Researcher: The target is a PIN domain nuclease from Treponema, and the sequence shown may be only one domain of it.
Target sequence: MHFGESMKVFLDTNILIDYLLKRHPFYDSAKKVFDMCLYKIDGYVTPHSLIDVFYMLSERTDATSDYCRETILKLRTVFCVVGENDASVLAAASNDSFSDFEDSMQNESALFSGSDYIITRNKKDFENSTIPVVTADEFMSLFST
The binder is a 79-residue minibinder.
Starting binder sequence: MTLEELLDKVLEEVGDDIDSEDLLQAILFAFYDEFIEFIEEERKEDGDDGDIFVDTDVTRKYGKKFMSELHDLYEERRQ

Predicted starting complex, target first:
């Protein structure tokens, strides 16, 4: 096994949320992708995604603020957090092929990270990306040895 | 503490009939301090003196190595 040669995947925010909040029917496939990020592949997420994770945990569960902060700290040891800045905002806002700004921002982060796949619940949200777009179930089918 | 000792500690807490992926999740979410300590020790033994929160790419690489090694150890033990 070579370190640094693993596949790179960008996770749409909803994949993280589906796993962490155990949202059925999406939980099982999101979990499999999360598990792969633990020990086999390089997973990429954005600061905005982590803000959404904190918010969803704090507002939709009985999690304490301490638990939510600890969760963010744990996630950043597994995932590479792809920075968002003025250049990425300019690129995302200028991209006419994306009608949803949040999706456009995620696409720019996925491009910057050099991700091999965007993993999402809704492939249409990224249909105009130059990066291959798959669902969690589709990804797991492709990753078989 | 050795990797085998950590595995034994974790299995005493969570039970030894879980699959490997659930074990790794338990390490991350329930034994995080032990996980971080192992990463720090491995980095120091390799001569990497950086703070784990400053060198996050390297920390993720060592963390993935740790998780992969623990996965393999547990799978062998279960055979």
């Amino acid at each position: 096994m070579h370190f640094g040669e693993s596949m790179k995947v960008f996770l749409d925010t909803n994949i993280l949320i589906d796993y962490l909040l155990k949202r059925h029917p999406f939980y099982d496939s999101a979990k499999k992708v999360f598990d792969m990020c633990l020990y086999k592949i390089d997973g990429y997420v954005t600061p905005h995604s982590l803000i959404d994770v904190f918010y969803m945990l704090s507002e939709r569960t009985d999690a304490t603020s301490d638990y939510c902060r600890e969760t963010i700290l744990k996630l950043r040891t597994v995932f590479c957090v792809v920075g968002e800045n003025d250049a990425s905002v300019l690129a995302a806002a200028s991209n006419d092929s994306f009608s949803d700004f949040e999706d456009s921002m995620q696409n720019e982060s996925a491009l910057f990270s050099g991700s091999d796949y965007i993993i999402t619940r809704n492939k249409k949200d990224f249909e105009n990306s130059t990066i291959p777009v798959v669902t969690a179930d589709e990804f797991m089918s492709l990753f078989s040895t | 503490m050795t990797l085998e000792e950590l595995l034994d500690k974790v299995l005493e807490e969570v039970g030894d009939d879980i699959d490997s992926e659930d074990l790794l999740q338990a390490i991350l979410f329930a034994f995080y301090d032990e996980f971080i300590e192992f990463i720090e020790e491995e980095r120091k033994e390799d001569g990497d003196d950086g703070d784990i929160f400053v060198d996050t790419d390297v920390t993720r690489k060592y963390g993935k190595k740790f998780m992969s090694e623990l996965h393999d150890l547990y799978e062998e033990r279960r055979q």

Modeller: Every structure and every binding outcome we discuss is computed; none of it is an experimental result.

Researcher: The first candidate is Q25N/F35P, both on the binder's helix 2. In the starting design, Q25 hydrogen-bonds to the target's Y19 and D35 and lies against Y19 and K31, while F35 only grazes the target's T77. If both changes were made, would you call the result a stronger or weaker binder?

Modeller: Weaker, by a large predicted margin, so the starting design remains the running best. The model finds no binding pose it trusts, which leaves no new contacts to read. Proline tends to break helices, so F35P may disturb helix 2 itself, though the pair can't be separated.

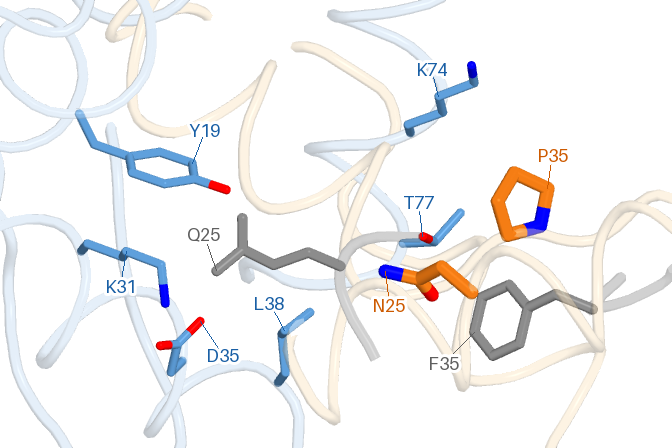
Q25N/F35P laid onto the earlier design's pose, with the old side chains gray, the new ones orange and the target's Y19, K31, D35, L38, K74 and T77 blue. In every panel, a dashed line is a polar contact in that particular model; the text follows the consensus of the predictions, so the two can differ.

Researcher: Next is F29L/R60L. F29, on helix 2, touches the target's Y19 and F34, and its backbone hydrogen-bonds to K74. R60, on helix 3, touches T77, F79 and C80. Categorise the pair: affinity-enhancing, affinity-reducing or affinity-neutral?

Modeller: Affinity-reducing, as predicted, and plainly so; the running best is unchanged. L29 keeps the backbone bond to K74 but loses the contacts with Y19 and F34. L60 still touches V78, F79 and C80. Losing the aromatic ring at 29 is a plausible cause, but R60L may contribute.

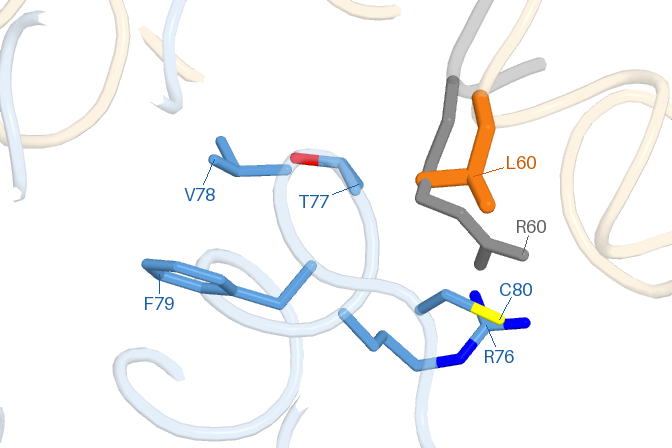
R60L beside the target's R76, T77, V78, F79 and C80.

Researcher: Then L28F/H71K. L28, on helix 2, sits against the target's F34, K74 and V78. H71, on helix 3, rests on Y39. True or false: compared with the running best, this candidate changes binding to the target very little?

Modeller: False; binding is predicted to improve, and L28F/H71K becomes the running best. F28 keeps all of L28's contacts, adds L75, and gains a backbone hydrogen bond to K74. K71 still touches Y39. The larger aromatic side chain probably fills this greasy patch better, although the share owed to H71K is unknown. Nearby, Y32 now hydrogen-bonds to T77, while E21 loses its bond to Y39.

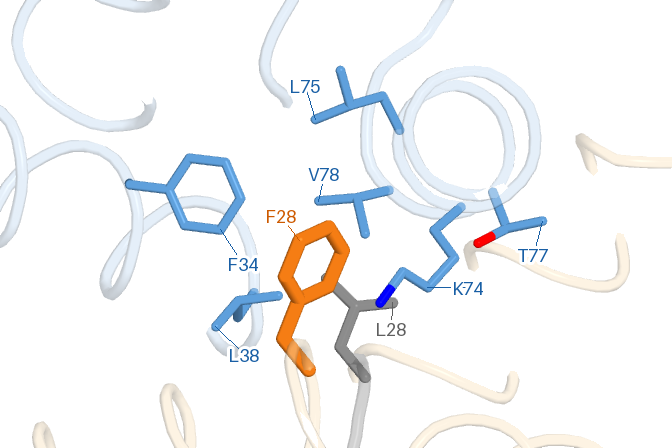
L28F beside the target's F34, L38, K74, L75, T77 and V78.

Researcher: On that new background, take F29V/R60T. F29 now touches the target's Y19 and L20. The side chain of R60 now hydrogen-bonds to the backbone of R76 and F79, and lies along T77, V78, F79 and C80. Does this candidate bind the target better or worse than the running best?

Modeller: Worse, and by a lot in the predictions, so F29 and R60 stay. V29 keeps only a backbone hydrogen bond to K74. T60 still touches the same four residues but makes neither of arginine's hydrogen bonds. Both new side chains are smaller, which may leave the surface less well covered; which one matters more is unclear.

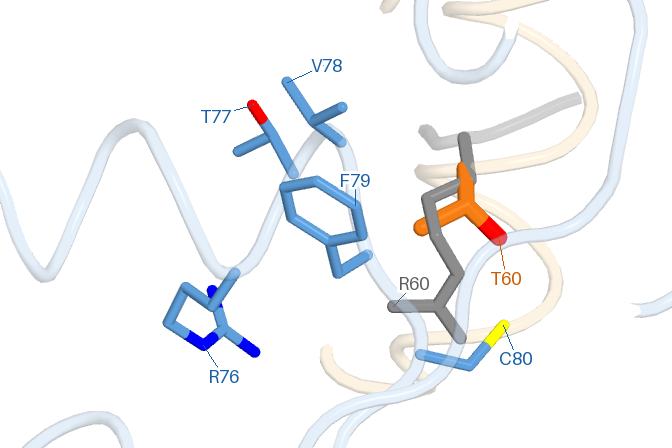
R60T beside the target's R76, T77, V78, F79 and C80.

Researcher: What about Y32L/R60L? Y32, on helix 2, lies against the target's K74 and hydrogen-bonds to T77. R60 makes the contacts just described. Stronger or weaker binder?

Modeller: Weaker, with a large predicted loss, and the running best stands. L32 still touches K74 but cannot hydrogen-bond to T77. L60 keeps V78, F79 and C80, and loses T77 along with both hydrogen bonds. The likely reason is that two polar side chains became purely greasy ones, but the pair doesn't say which loss counts more.

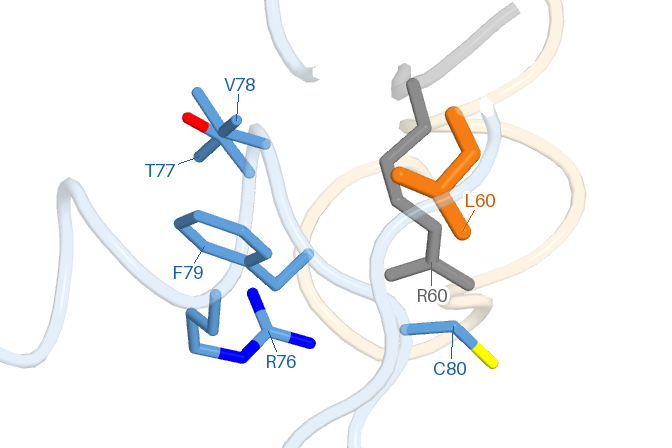
R60L, here made together with Y32L, beside the target's R76, T77, V78, F79 and C80.

Researcher: Now F38Y/T56L. F38, on helix 2, has no steady contact with the target, and T56, on helix 3, only brushes R76. Affinity-enhancing, affinity-reducing or affinity-neutral?

Modeller: Affinity-neutral, by prediction, so neither change is carried forward. Y38 still has no steady contact. L56 now lies against the target's R76 and T77, but the binder's T59 loses its own contact with T77. That exchange may explain the flat result.

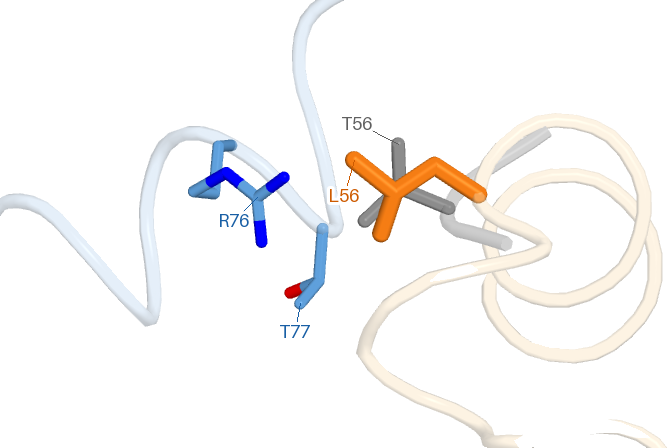
T56L beside the target's R76 and T77.

Researcher: The next candidate is F53I/K71N. F53, in the loop before helix 3, touches the target's L73 and T77, and its backbone hydrogen-bonds to R76. K71, on helix 3, touches Y39. True or false: binding changes very little against the running best?

Modeller: False; binding is predicted to deteriorate badly, and the running best holds. The binder shifts on the target, and neither I53 nor N71 keeps a steady contact. Asparagine is shorter than lysine and uncharged, so it may simply fail to reach Y39. How much belongs to F53I is open.

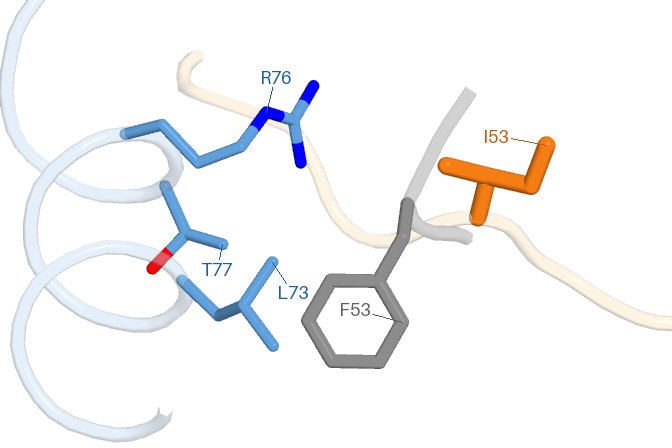
F53I beside the target's L73, R76 and T77.

Researcher: Consider F28M/K71L. F28 touches the target's F34, K74, L75 and V78, with a backbone hydrogen bond to K74, and K71 touches Y39. Does the candidate bind better or worse than the running best?

Modeller: Worse, by a wide predicted margin, so F28 and K71 remain. M28 still reaches F34, K74 and V78 but loses L75 and the backbone bond. L71 still touches Y39, without lysine's charge. Methionine is greasy but not aromatic, which may be why it falls short at 28, though K71L could share the blame.

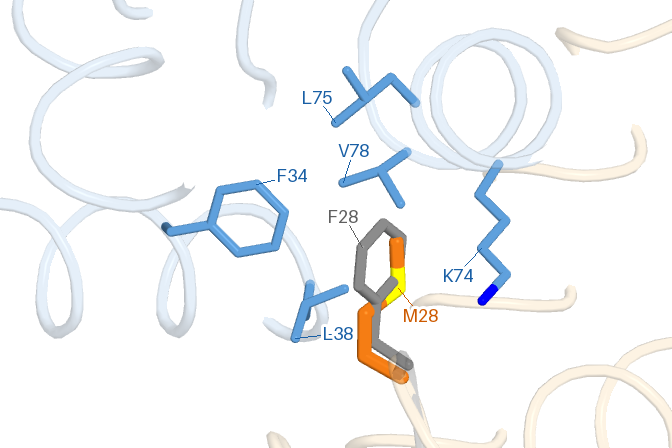
F28M beside the target's F34, L38, K74, L75 and V78.

Researcher: Now V54Y/K64I. V54, in the loop, has no steady contact with the target. K64, on helix 3, lies against Y39, K40 and I41 and forms a salt bridge with D42. Stronger or weaker?

Modeller: Weaker, and the predicted drop is large; the running best is unchanged. Y54 still finds no steady contact. I64 keeps only Y39. Isoleucine has no charge to pair with the target's D42, so the lost salt bridge is the likeliest reason, although V54Y was changed alongside it.

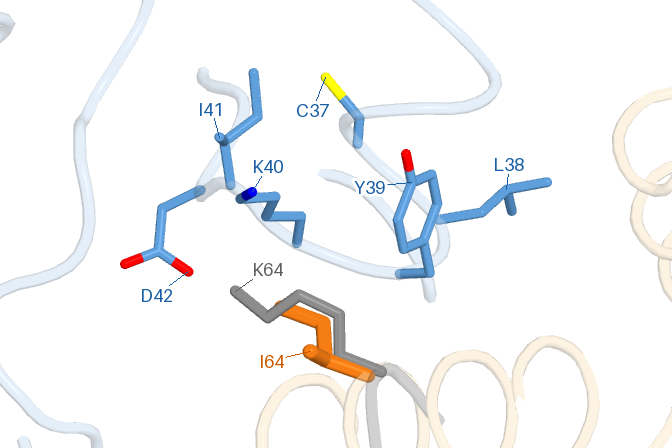
K64I beside the target's C37, L38, Y39, K40, I41 and D42.

Researcher: Next, Q25Y/R60V. Q25 now hydrogen-bonds to the target's Y19 and Y27 and touches Y19 and K31. R60 holds the backbone of R76 and F79 and touches T77 through C80. How would you categorise this one: enhancing, reducing or neutral?

Modeller: Affinity-reducing, with a large predicted effect, so both original residues stay. Y25 keeps Y19 and K31 and swaps its hydrogen bonds for one to the target's K22. V60 reaches only T77 and V78. Valine is short and can't hydrogen-bond through its side chain, so R60V may account for much of the loss, but the pair doesn't prove it.

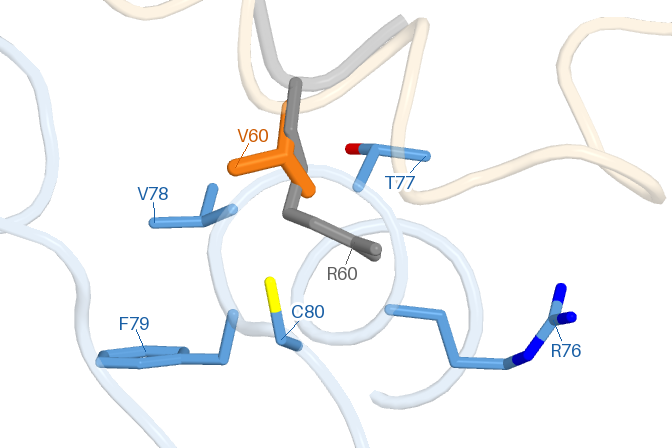
R60V beside the target's R76, T77, V78, F79 and C80.

Researcher: Then L24Q/M67E. L24, on helix 2, touches the target's Y39, and M67, on helix 3, touches L38 and Y39. True or false: this candidate leaves binding about where the running best has it?

Modeller: False; binding is predicted to deteriorate sharply, and the running best stays. The model offers no trustworthy pose. Both changes put polar side chains, one of them charged, where greasy ones met L38 and Y39, which probably suits that patch poorly. Their separate effects are unknown.

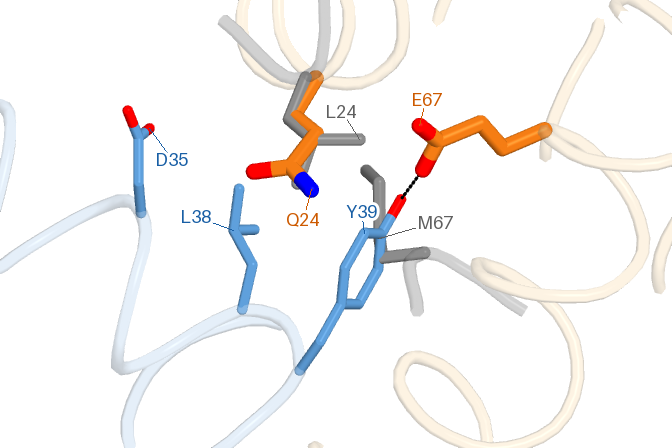
L24Q/M67E beside the target's D35, L38 and Y39.

Researcher: What about Q25L/S68A? Q25 has its hydrogen bonds to the target's Y19 and Y27 and its contacts with Y19 and K31. S68, on helix 3, touches Y39. Is binding better or worse than in the running best?

Modeller: Neither; the prediction is about equal, so neither change is kept. L25 loses the hydrogen bonds but touches Y19, K31, F34 and L38, and A68 still touches Y39. Greasy contact at 25 may make up for the lost polar bonds. F28's backbone bond to K74 also disappears, without an overall predicted cost.

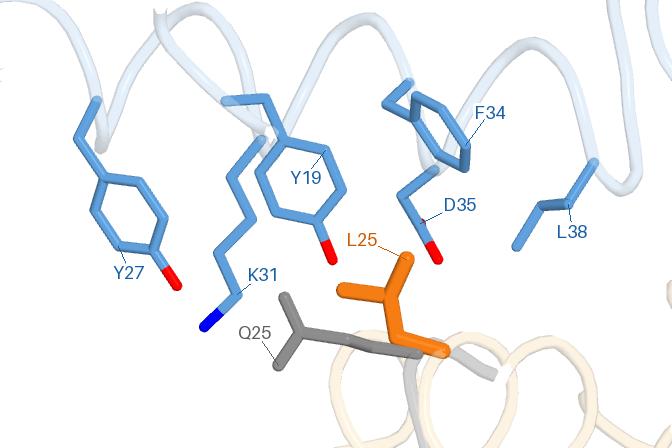
Q25L beside the target's Y19, Y27, K31, F34, D35 and L38.

Researcher: Now E21L/F53D. E21, on helix 2, lies against the target's D35. F53 touches L73 and T77, with its backbone bonded to R76. Stronger or weaker binder?

Modeller: Neither; it is predicted to be comparable to before, and the running best stands. L21 touches D35 and Y39. D53 loses the side-chain contacts but keeps the backbone bond to R76. Removing a negative charge near D35 may offset what is lost at 53. R60 also loses both of its hydrogen bonds here, yet the forecast barely moves.

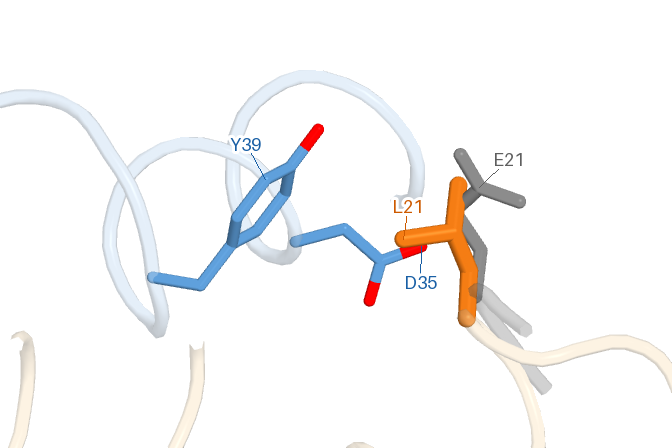
E21L beside the target's D35 and Y39.

Researcher: Take D22N/F53L. D22, on helix 2, forms a salt bridge with the target's K31, and F53 has the contacts we just covered. Affinity-enhancing, affinity-reducing or affinity-neutral?

Modeller: Affinity-neutral in the predictions, so the running best doesn't change. N22 replaces the salt bridge with a hydrogen bond to K31. L53 keeps only the backbone bond to R76. A polar partner for K31 may be enough at 22, and the loop again seems to tolerate losing its ring.

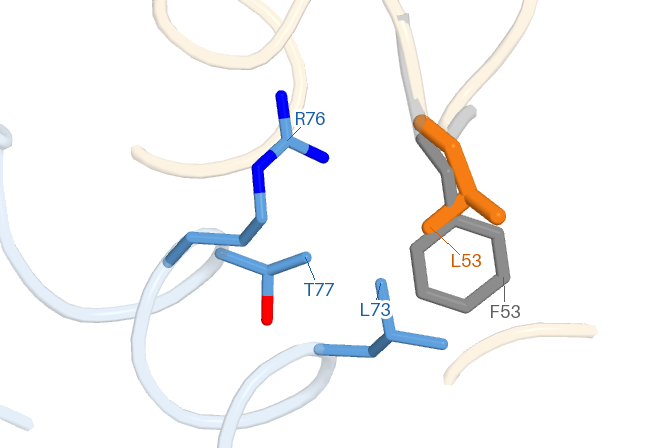
F53L beside the target's L73, R76 and T77.

Researcher: Now D22E/R60H. D22 pairs with the target's K31, and R60 bonds to the backbone of R76 and F79 while lying along T77, V78, F79 and C80. True or false: very little changes against the running best?

Modeller: False; binding is predicted to deteriorate, plainly though not drastically, and D22 and R60 stay. E22 has the same charge as aspartate but a longer side chain, and it loses K31 altogether. H60 keeps every contact R60 had. The loss at 22 is therefore the more visible explanation, but histidine can't be cleared.

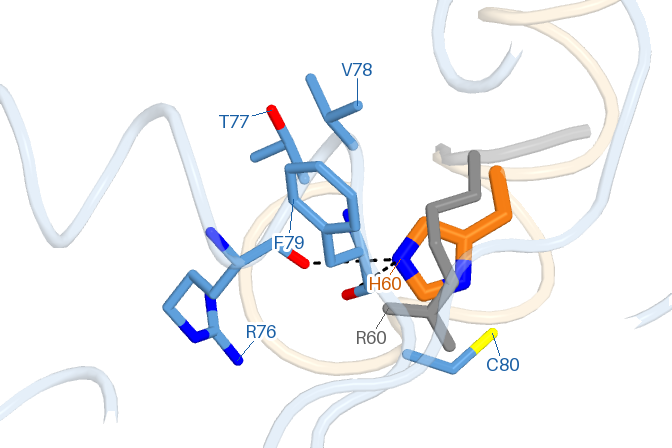
R60H beside the target's R76, T77, V78, F79 and C80.

Researcher: Next is F28D/R60W. F28 sits among the target's F34, K74, L75 and V78, and R60 has the same contacts as before. Does this leave the binder better or worse than the running best?

Modeller: Worse, by a large predicted margin, so nothing is carried forward. No reliable pose emerges. Aspartate is small and charged, a poor match for a largely greasy patch, which probably hurts. The contribution of the bulky tryptophan at 60 can't be told apart.

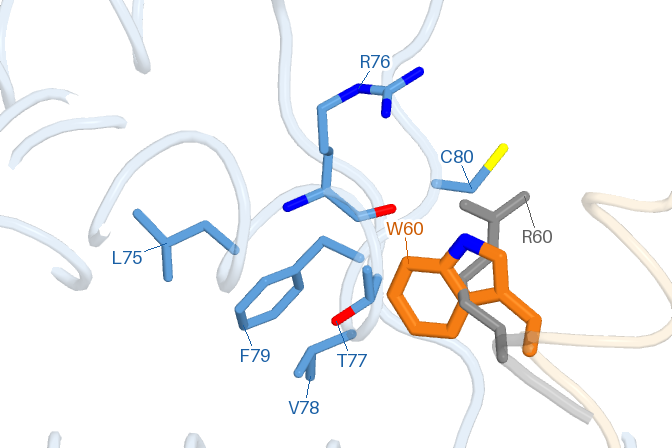
R60W laid onto the earlier design's pose beside the target's L75, R76, T77, V78, F79 and C80.

Researcher: Then F53Q/K64Y. F53 touches the target's L73 and T77 and bonds to R76 through its backbone. K64 touches Y39, K40 and I41 and pairs with D42. Stronger or weaker?

Modeller: Weaker, with a large loss predicted, and the running best remains. Again the model has no pose it trusts. Tyrosine lacks the positive charge that pairs with D42, so K64Y is a reasonable suspect, with F53Q as a possible accomplice.

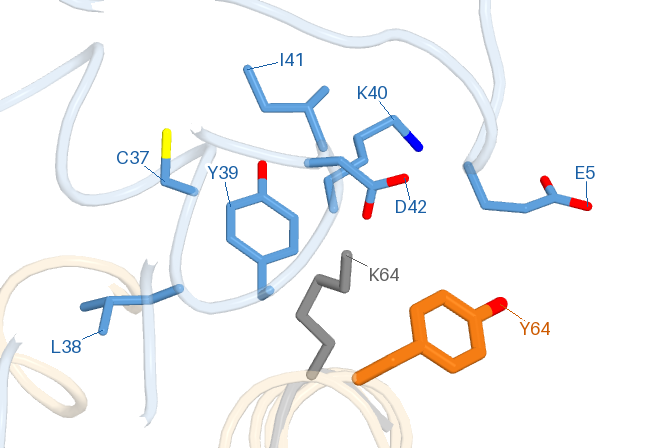
K64Y laid onto the earlier design's pose beside the target's E5, C37, L38, Y39, K40, I41 and D42.

Researcher: Now F28Y/R60L. F28 and R60 start from the contacts already described. How do you categorise the candidate: enhancing, reducing or neutral?

Modeller: Affinity-reducing, and strongly so by prediction; F28 and R60 stay. Y28 touches F34, L38, K74 and V78, and its side chain hydrogen-bonds to the backbone of K74 and L75. L60 loses T77 and both of arginine's hydrogen bonds. Position 28 looks well connected, so its contacts don't explain the fall. The losses at 60 might, but that remains a guess.

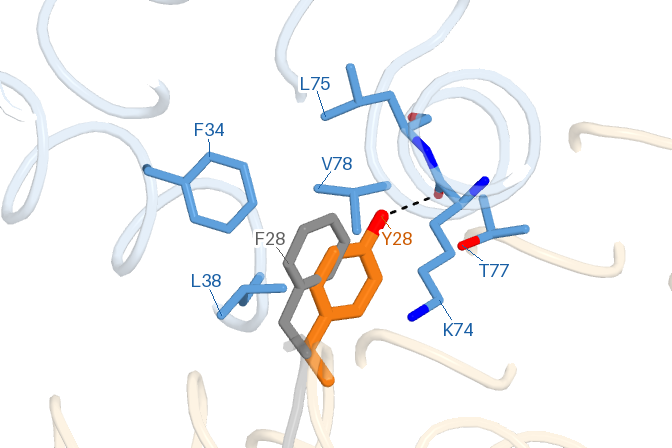
F28Y beside the target's F34, L38, K74, L75, T77 and V78.

Researcher: Consider G63M/M67F, both on helix 3. G63 only grazes the target's L38, and M67 touches L38 and Y39. True or false: compared with the running best, binding changes very little?

Modeller: False; binding is predicted to improve, and G63M/M67F joins L28F/H71K in the running best. M63 now touches T77, and F67 keeps L38 and Y39. More greasy surface at 63 and an aromatic ring at 67 probably help, in unknown proportion. The gain comes even though S68 loses Y39 and F28 loses its backbone bond to K74.

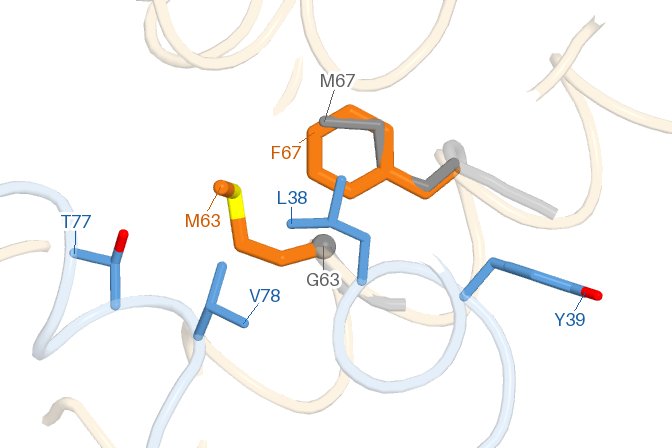
G63M/M67F beside the target's L38, Y39, T77 and V78.

Researcher: Which design finishes as the overall best?

Modeller: This last one, carrying L28F, H71K, G63M and M67F. It is predicted to bind better than the starting design, and its modelled interface is confident.
Final binder sequence: MTLEELLDKVLEEVGDDIDSEDLLQAIFFAFYDEFIEFIEEERKEDGDDGDIFVDTDVTRKYMKKFFSELKDLYEERRQ

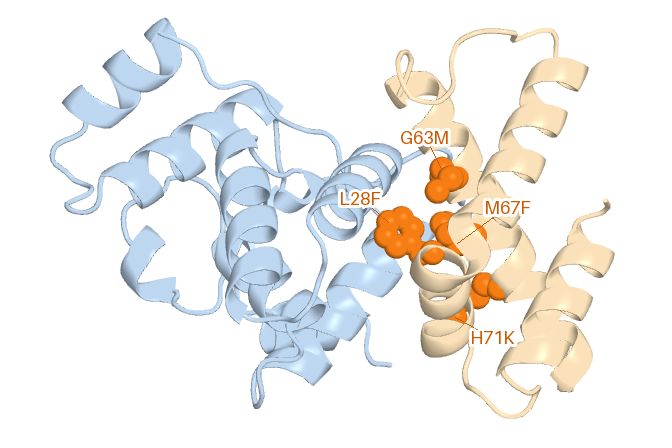
The whole final complex, with the target pale blue, the binder pale orange, and the changed side chains F28, M63, F67 and K71 as orange spheres.

Researcher: What does this target want from a binder?

Modeller: The predictions favor a greasy center with polar contacts around it. At 28, phenylalanine suits the patch formed by the target's F34, L38, K74, L75 and V78; candidates with methionine, aspartate or tyrosine there all fall well behind. At 67, phenylalanine works against L38 and Y39, while the candidate with glutamate fails. Position 24 is best left greasy, and 63 has room for methionine. Position 29 favors keeping its phenylalanine near Y19, L20 and F34, since the leucine and valine candidates both lose.

Researcher: And the polar positions?

Modeller: Keep lysine at 64 to pair with D42, and lysine at 71 beside Y39. At 22, aspartate or asparagine can hold K31, whereas glutamate loses it. Tyrosine at 32 is worth keeping for T77. Keep arginine at 60 too: every candidate that replaces it loses, though never as a lone change. Its hydrogen bonds can't be the whole reason, because histidine keeps them and still loses, while E21L/F53D gives them up at no predicted cost.

Researcher: Where is there freedom, and what should be avoided?

Modeller: Position 25 accepts leucine, 21 accepts leucine, and 53 accepts aspartate or leucine, each in a candidate predicted to be about equal. The failures with F53I and F53Q came alongside changes at 71 and 64, so they say little about the loop itself. Avoid charge in the greasy center, loss of the lysine facing D42, and proline within helix 2. Since every candidate carried two changes, these are preferences to test one at a time, not settled rules.